The binder covered a largely helical surface of its target, a class I SAM-dependent methyltransferase, where proline, valine, leucine and alanine formed a nonpolar patch bordered by charged side chains.

Target sequence: MGKRSSFERVERDYYPTPPEAVVPLLPHLAHGTMFAEPCAGDGALVRHLEAAGMSCLWASDIAPQAPDIAARDAYDGLHSAADSADFIITNPPWDRATLHRMIVTFSDERPTWLLFDADWIHTRQAAPYLPRLRKVVSVGRVKWIWGSPFTGKDNCAWHLFDKPDEAAVAVLVGRAA

Starting minibinder, 63 residues: DIEEEVEHDGKSYTLRFDYSGDEPTVTIEDEDGNSIEYPLKYFNPKSKYFLEFLVELLESAED

Computed backbone of the complex, before any changes:
């Protein structure tokens, strides 16, 4: 694992979603699932999910990295083109303040799948959000830089959130072999 | 099995679709013999991103 330089900003939430991170999610999505991707970056996750038979109704990012991704602040709410989306599905920024705000904002609108580090659920900071949590699907460690031998330190997981329900019990799905 | 030779970014691959078992599969193999196999139901073979996704999965597994 290499050091991050002070002049090079390389954050996990900026990297294109690696294809191997998407595979564990696929058994948990129905064929033809419609989704919105509000942190799409260069659209890698959109392309992977469309390859798997899902249908992207809207893709945006505050700082788009590709011409087919619309510029939009995620906090402006779900674009009307995505009114029929079954889910919001995205790889959000992992900064805790941003992540927590997005959990609430997105899952108030639609059931929401978010890819981020697996340790979060075990923290005190996560406790206020656990009533929203419905499923955690383990991904493991993935390569966040295309073609790099570097594997990140953190295990990742897909987390499914919905509106708060204190009676709900989250399902945890471990790694496949 | 149904095999199809395909090209992506100047490299050749063989796609193999196997319908002989209970669950259809797809395998992608490169010129060096590296391959991966998945349930076909994970993919929409009509998607314009289908080949790209399989190629990227294969290349990720080789690292």
């Amino acid at each position: 694992m290499g050091k991050r330089s002070s002049f090079e900003r390389v954050e996990r939430d900026y990297y294109p979603t690696p294809p191997e991170a998407v595979v564990p999610l696929l058994p948990h999505l129905a064929h033809g699932t419609m989704f919105a991707e509000p942190c799409a970056g260069d659209g890698a996750l959109v392309r992977h999910l469309e390859a798997a038979g899902m249908s992207c109704l809207w893709a945006s990012d505050i700082a788009p990295q590709a011409p087919d991704i619309a510029a939009r602040d995620a906090y402006d709410g779900l674009h009307s083109a995505a009114d029929s989306a079954d889910f919001i599905i995205t790889n959000p920024p992992w900064d805790r303040a941003t992540l927590h705000r997005m959990i609430v904002t997105f899952s108030d609108e639609r059931p929401t799948w978010l890819l981020f580090d697996a340790d979060w659920i075990h923290t005190r900071q996560a406790a206020p959000y656990l009533p929203r949590l419905r499923k955690v699907v383990s991904v493991g460690r993935v390569k966040w830089i295309w073609g790099s031998p570097f594997t990140g330190k953190d295990n990742c997981a897909w987390h499914l959130f919905d509106k708060p329900d204190e009676a709900a019990v989250a399902v945890l799905v471990g790694r496949a072999a | 099995d149904i095999e199809e030779e395909v090209e992506h970014d100047g490299k050749s691959y063989t796609l193999r679709f196997d319908y002989s078992g209970d669950e259809p599969t797809v395998t992608i193999e490169d010129e060096d013999g590296n391959s991966i196999e998945y349930p076909l139901k994970y993919f929409n073979p009509k998607s314009k991103y289908f080949l790209e996704f399989l190629v990227e999965l294969l290349e990720s597994a080789e690292d």

The binder's helix laid Tyr49, Phe53 and Leu57 against this patch, while its Glu52 formed a salt bridge with target Arg47. The loop preceding the helix extended the interface. All structures and binding changes described here were computed, and none was measured. Each design made one or more swaps in the baseline, the best binder up to that point.

## Design 1: Phe43 to Tyr

Binder Phe43, a loop residue that only grazed target Ala51 and Ala52, became Tyr. The predicted effect was a large drop in binding relative to the baseline. The variant could not be placed reliably on the target, and such slight original contacts did not explain why an added hydroxyl cost so much.

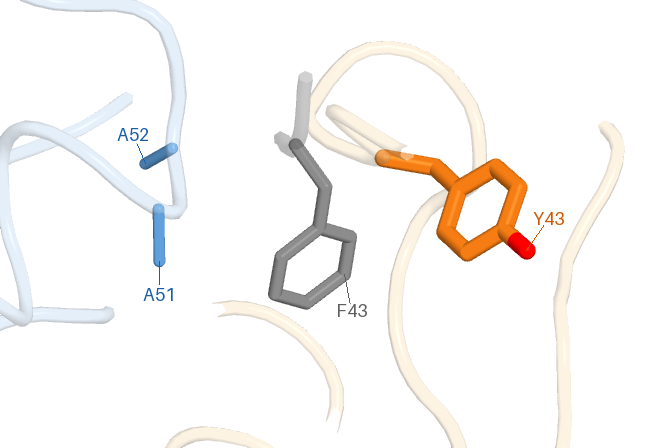
Phe43 to Tyr is shown near target Ala51 and Ala52, with the old side chain gray, the new one orange and target residues blue. In every panel, a dashed line is a polar contact in that particular model; the text counts only contacts that most of the models share.

## Design 2: Leu57 to Met

Leu57, in the binder's helix, rested against target Pro19 and Val23. Following its swap to Met, predicted binding was sharply reduced. No dependable binding arrangement emerged, suggesting that branched leucine fitted this patch better than a longer, more flexible chain.

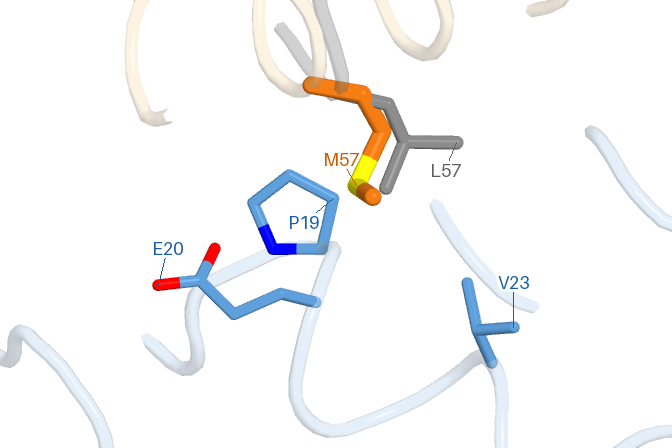
Leu57 to Met is shown with target Pro19, Glu20 and Val23.

## Design 3: Tyr42 to Ala, Leu57 to Ala

Alanine replaced both Leu57 and the binder's loop residue Tyr42, which lay across target Val23, Leu26 and Pro27. The result was predicted to be a far looser binder than the baseline. Its position on the target was uncertain, probably because much nonpolar surface had gone, though the swaps' shares could not be separated.

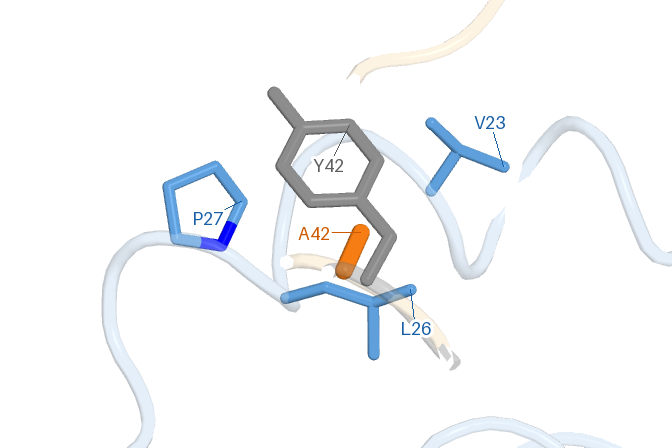
Tyr42 to Ala is shown with target Val23, Leu26 and Pro27.

## Design 4: Glu56 to Leu

Glu56, in the binder's helix, touched target Pro19 and Trp146. In the Leu variant, the binder's modelled hold was stronger, and this became the baseline. Leu56 kept only the Pro19 contact, but a nonpolar side chain plausibly suited the proline ring better than a carboxylate, which is costly to shield from water.

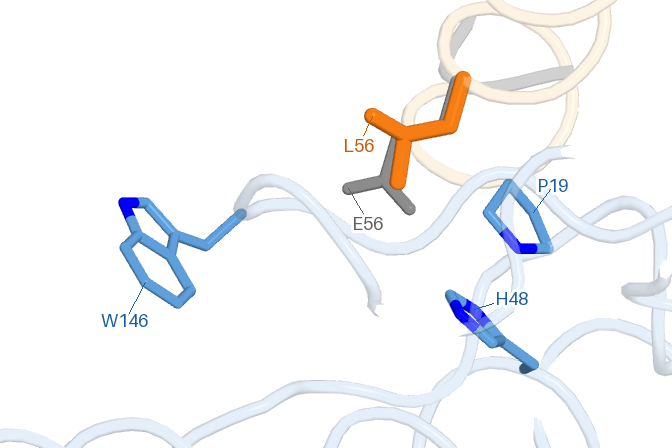
Glu56 to Leu is shown with target Pro19, His48 and Trp146.

## Design 5: Asn44 to His, Leu57 to Gln

Binder Asn44, whose loop backbone hydrogen-bonded to that of target Ala51, became His, while Leu57, now against target Pro19, Glu20 and Val23, became Gln. Predicted recognition of the target was much poorer, and no trustworthy complex resulted. A polar amide probably suited the nonpolar patch badly, although the loop swap may also have contributed.

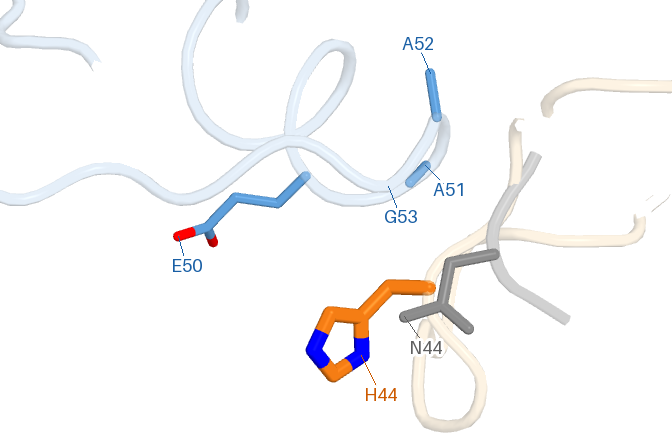
Asn44 to His is shown with target Glu50, Ala51, Ala52 and Gly53.

## Design 6: Asp63 to Gln

The binder's last residue, Asp63, only brushed target Lys143 in the baseline. What the swap to Gln did was improve predicted binding, so it was carried forward with Leu56. Gln63 settled against Lys143, and binder Glu59 gained contact with target Trp146. The longer, neutral side chain may have lain more easily along the lysine's hydrocarbon stem.

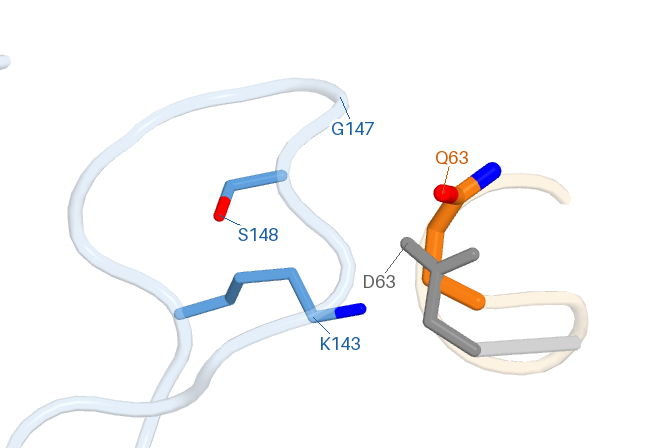
Asp63 to Gln is shown with target Lys143, Gly147 and Ser148.

## Design 7: Phe50 to Ala, Ser60 to Ala

In the binder's helix, Phe50 skimmed target Ala51 and Ser60 hydrogen-bonded to target Glu20. After both became Ala, computed binding was essentially unaltered, and the baseline stayed. The Glu20 bond disappeared, as did binder Ser47's bond to the target Glu50 backbone and the contacts of binder Tyr38 and Tyr42 with target Val23. These were apparently minor, or their loss was offset.

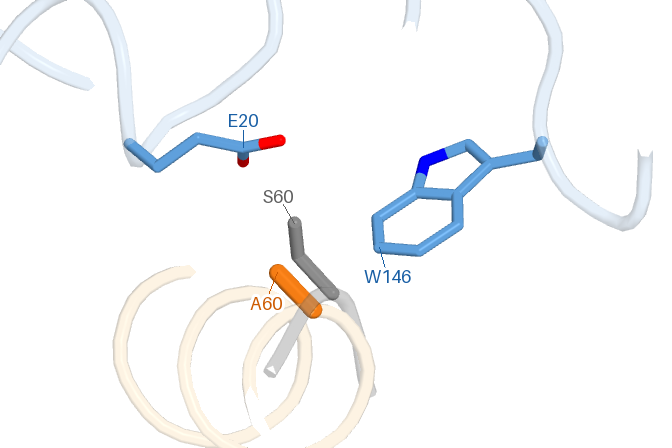
Ser60 to Ala is shown with target Glu20 and Trp146.

## Design 8: Asp30 to Asn

Asp30, on the binder's third strand, had no consistent contact with the target. The Asn variant was predicted to bind about as tightly as the baseline and was not kept. Asn30 made no lasting contact either, so the charge there probably mattered little.

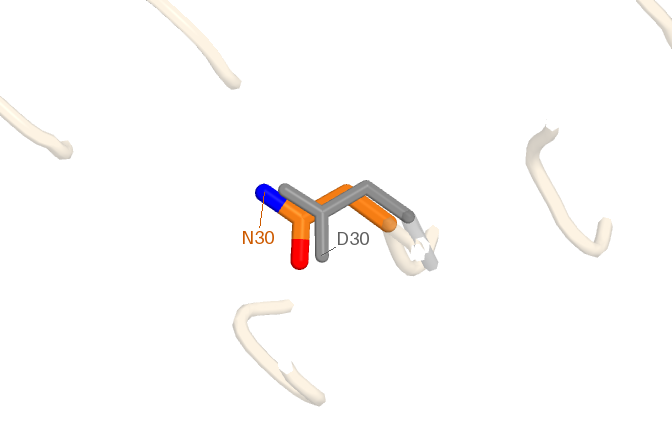
Asp30 to Asn is shown with no target residue near enough to draw.

## Design 9: Phe43 to Leu, Ser60 to Ala

Binder Phe43, lightly touching target His31, Ala51 and Ala52, became Leu, and Ser60, the partner of target Glu20, became Ala. The binder's modelled hold was about unchanged, and neither swap was kept. Leu43 made the same glancing contacts. The Glu20 bond was lost, along with binder Tyr42's contact with target Val23 and binder Phe53's with target Val22, suggesting that none was essential.

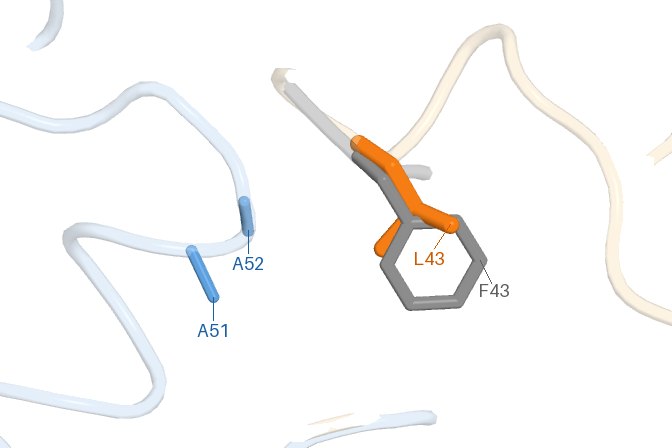
Phe43 to Leu is shown with target Ala51 and Ala52.

## Design 10: Tyr42 to Ile, Tyr49 to Trp

Binder Tyr42, covering target Val23, Leu26 and Pro27, became Ile, while Tyr49, against target Arg47, Glu50 and Ala51, became Trp. Recognition was predicted to be far poorer, with no reliable placement. Isoleucine may have lacked the ring's reach, or tryptophan may have been too bulky.

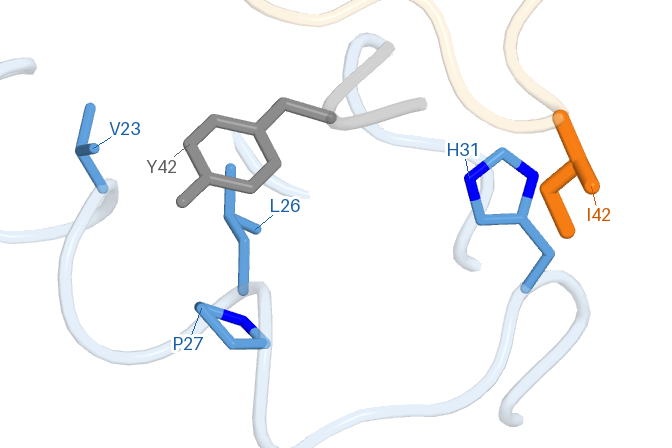
Tyr42 to Ile is overlaid on the earlier design's pose, beside target Val23, Leu26, Pro27 and His31.

## Design 11: Tyr42 to His, Asn44 to Pro

In the binder's loop, His replaced Tyr42 over the same nonpolar residues, and Pro replaced Asn44 beside target Ala51. Together the swaps greatly reduced predicted binding and left the complex ill-defined. Histidine is smaller and more polar than tyrosine, and proline restricts the backbone and lacks an amide hydrogen, so either could have unsettled the loop.

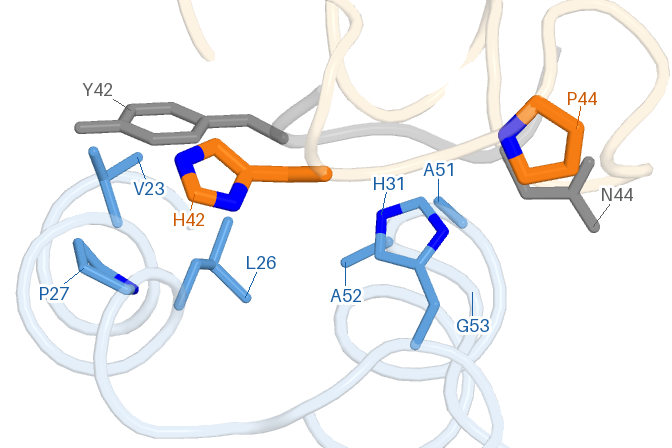
Tyr42 to His and Asn44 to Pro are overlaid on the earlier design's pose, near target Val23, Leu26, Pro27 and Ala51.

## Design 12: Phe50 to Ala

Binder Phe50, in marginal contact with target Ala51, became Ala on its own. Following this swap, computed binding was much the same, and the baseline stood. Ala50 still grazed Ala51, while binder Tyr42 lost target Val23 and binder Ser47 lost target Glu50 and Ala51. The ring at position 50 appeared dispensable.

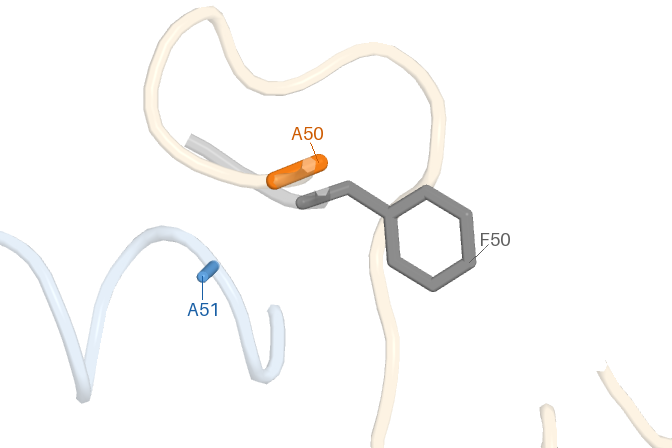
Phe50 to Ala is shown with target Ala51.

## Design 13: Asn44 to Phe

Binder Asn44, bonded backbone to backbone with target Ala51, became Phe. The resulting binder was expected to be much looser than the baseline and had no clear position on the target. Although the bond used only backbone atoms, asparagine may have favored a loop shape that phenylalanine adopted less readily.

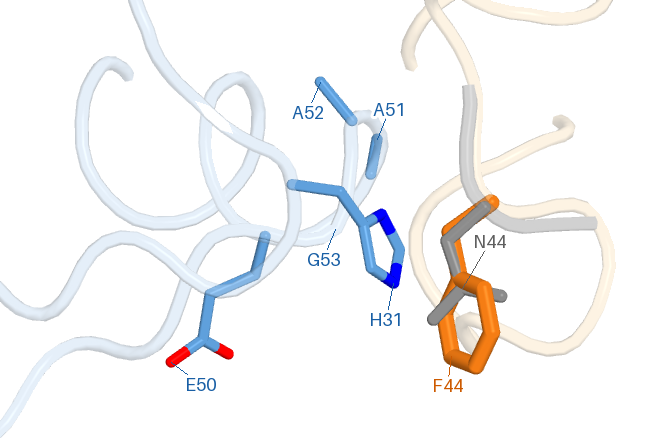
Asn44 to Phe is shown with target His31 and Glu50 through Gly53.

## Design 14: Phe43 to Leu, Phe50 to Ala

Binder Phe43 and Phe50, both at the fringe of the interface near target Ala51, became Leu and Ala respectively. The variant's predicted hold was stronger, and both swaps joined Leu56 and Gln63 in the baseline.

Leu43 only brushed target Ala51 and Ala52, and Ala50 only Ala51. Binder Tyr38 and Tyr42 lost target Val23, and binder Ser47 lost its bond to target Glu50, so the contacts did not explain the gain. Since Ala50 alone and Leu43 with Ala60 had been neutral, the benefit may have depended on trimming both rings together.

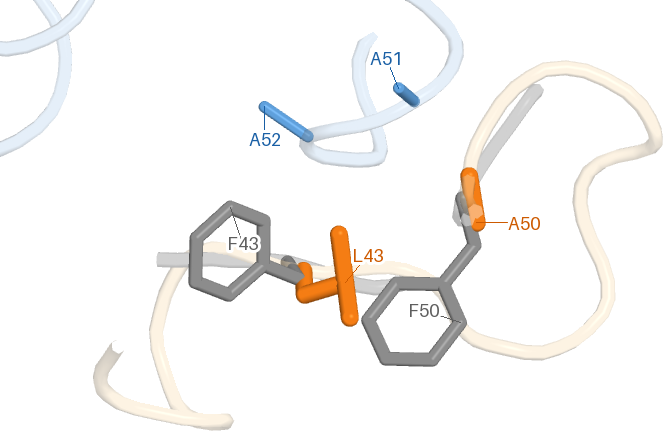
Phe43 to Leu and Phe50 to Ala are shown with target Ala51 and Ala52.

## Design 15: Val6 to Gly, Asn44 to Phe

Binder Val6, on the first strand and without stable target contact, became Gly, while Asn44, bonded to target Ala51, became Phe. Modelled recognition was poorer. Yet Phe44 kept the backbone bond and reached target Gly53, and binder Ser47 regained its bond to target Glu50. Loop strain or a strand weakened by glycine may have outweighed these additions.

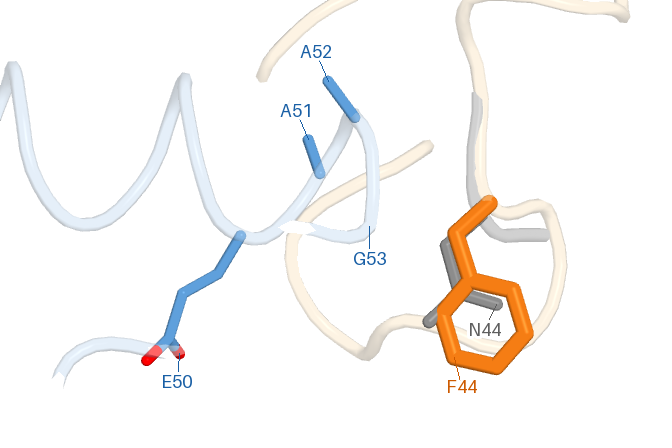
Asn44 to Phe is shown with target Glu50, Ala51, Ala52 and Gly53.

## Design 16: Asn44 to Phe, Ser60 to Ala

Binder Asn44 and Ser60, hydrogen-bonded to target Ala51 and Glu20 respectively, became Phe and Ala. The effect was to reduce predicted binding relative to the baseline. Phe44 again kept the backbone bond and met target Gly53, while Ala60 scarcely reached Glu20. Phe44 was the likelier cause, since every design carrying it had fared worse.

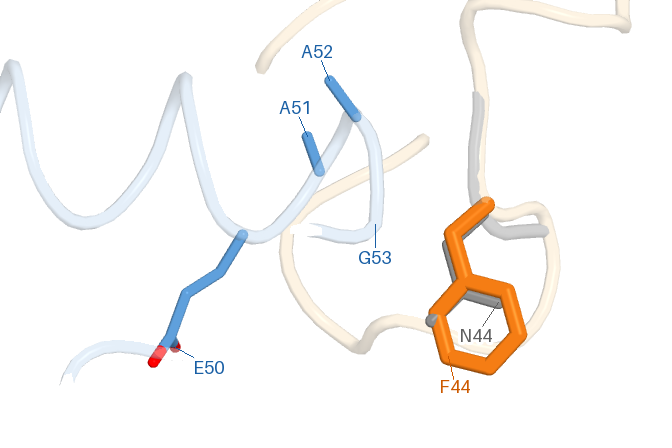
Asn44 to Phe is shown beside target Glu50 through Gly53.

## Design 17: Leu56 to Phe

Binder Leu56 sat against target Pro19. Following its swap to Phe, computed binding fell steeply. The ring touched target Pro19, His48 and Trp146, but binder Leu57 lost contact with target Glu20. The extra bulk may have shifted the helix, giving broader contact at this position but a poorer fit overall.

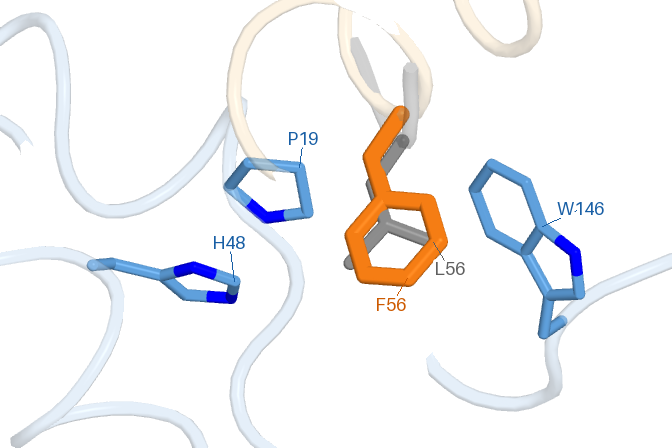
Leu56 to Phe is shown with target Pro19, His48 and Trp146.

## Design 18: Ser60 to Ala

Binder Ser60, hydrogen-bonded to target Glu20, became Ala with no accompanying swap. The result was predicted to be about as tight a binder as the baseline, which was retained. Ala60 only grazed Glu20, suggesting that the bond added little, perhaps because water could replace it.

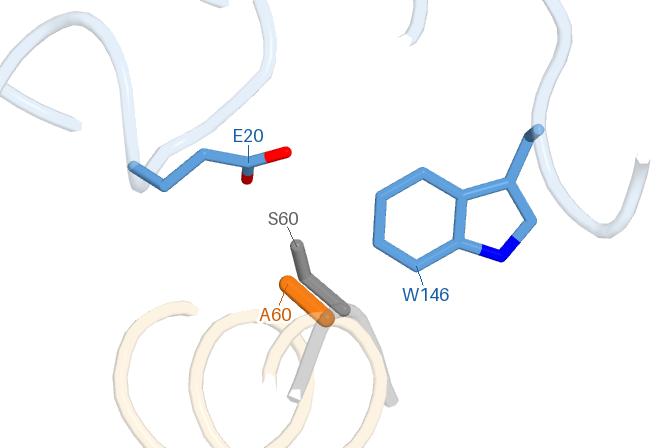
Ser60 to Ala is shown with target Glu20 and Trp146.

## What the predictions favored

The best binder was design 14, which carried Phe43 to Leu, Phe50 to Ala, Glu56 to Leu and Asp63 to Gln. It was predicted to bind far better than the starting design, with a confidently modelled interface.

Final sequence: DIEEEVEHDGKSYTLRFDYSGDEPTVTIEDEDGNSIEYPLKYLNPKSKYALEFLVLLLESAEQ

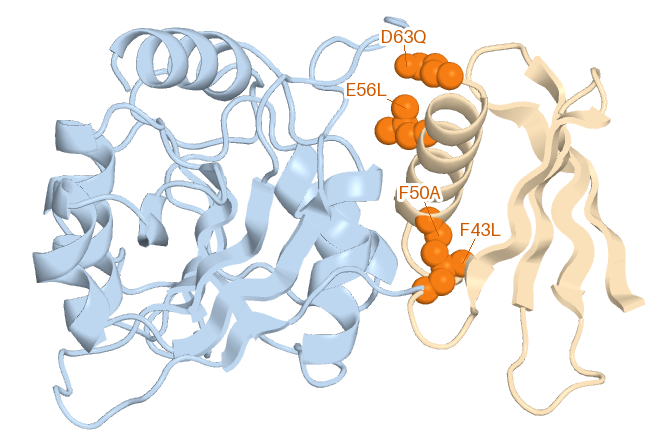
The final complex is shown with the target pale blue, the binder pale orange and side chains that differ from the start as orange spheres.

The predictions favored medium-sized nonpolar side chains over target Pro19, namely Leu at binder positions 56 and 57. In the loop they favored Asn44 beside target Ala51 and Tyr42 across target Leu26 and Pro27, although Tyr42 was never swapped alone. Binder Tyr49 and Phe53 supplied aromatic packing around target Ala51, and binder Glu52 paired with target Arg47, but their individual worth went untested. At the binder's edges, the predictions preferred Gln63 against target Lys143 and the smaller Leu43 and Ala50 together, while position 60 accepted Ser or Ala.

They disfavored Tyr at binder position 43, Phe at 44 or 56, and Met at 57, as well as every combination that replaced Tyr42, Asn44 or Leu57. On this surface, modelled binding benefited more from side chains of suitable size than from added bulk.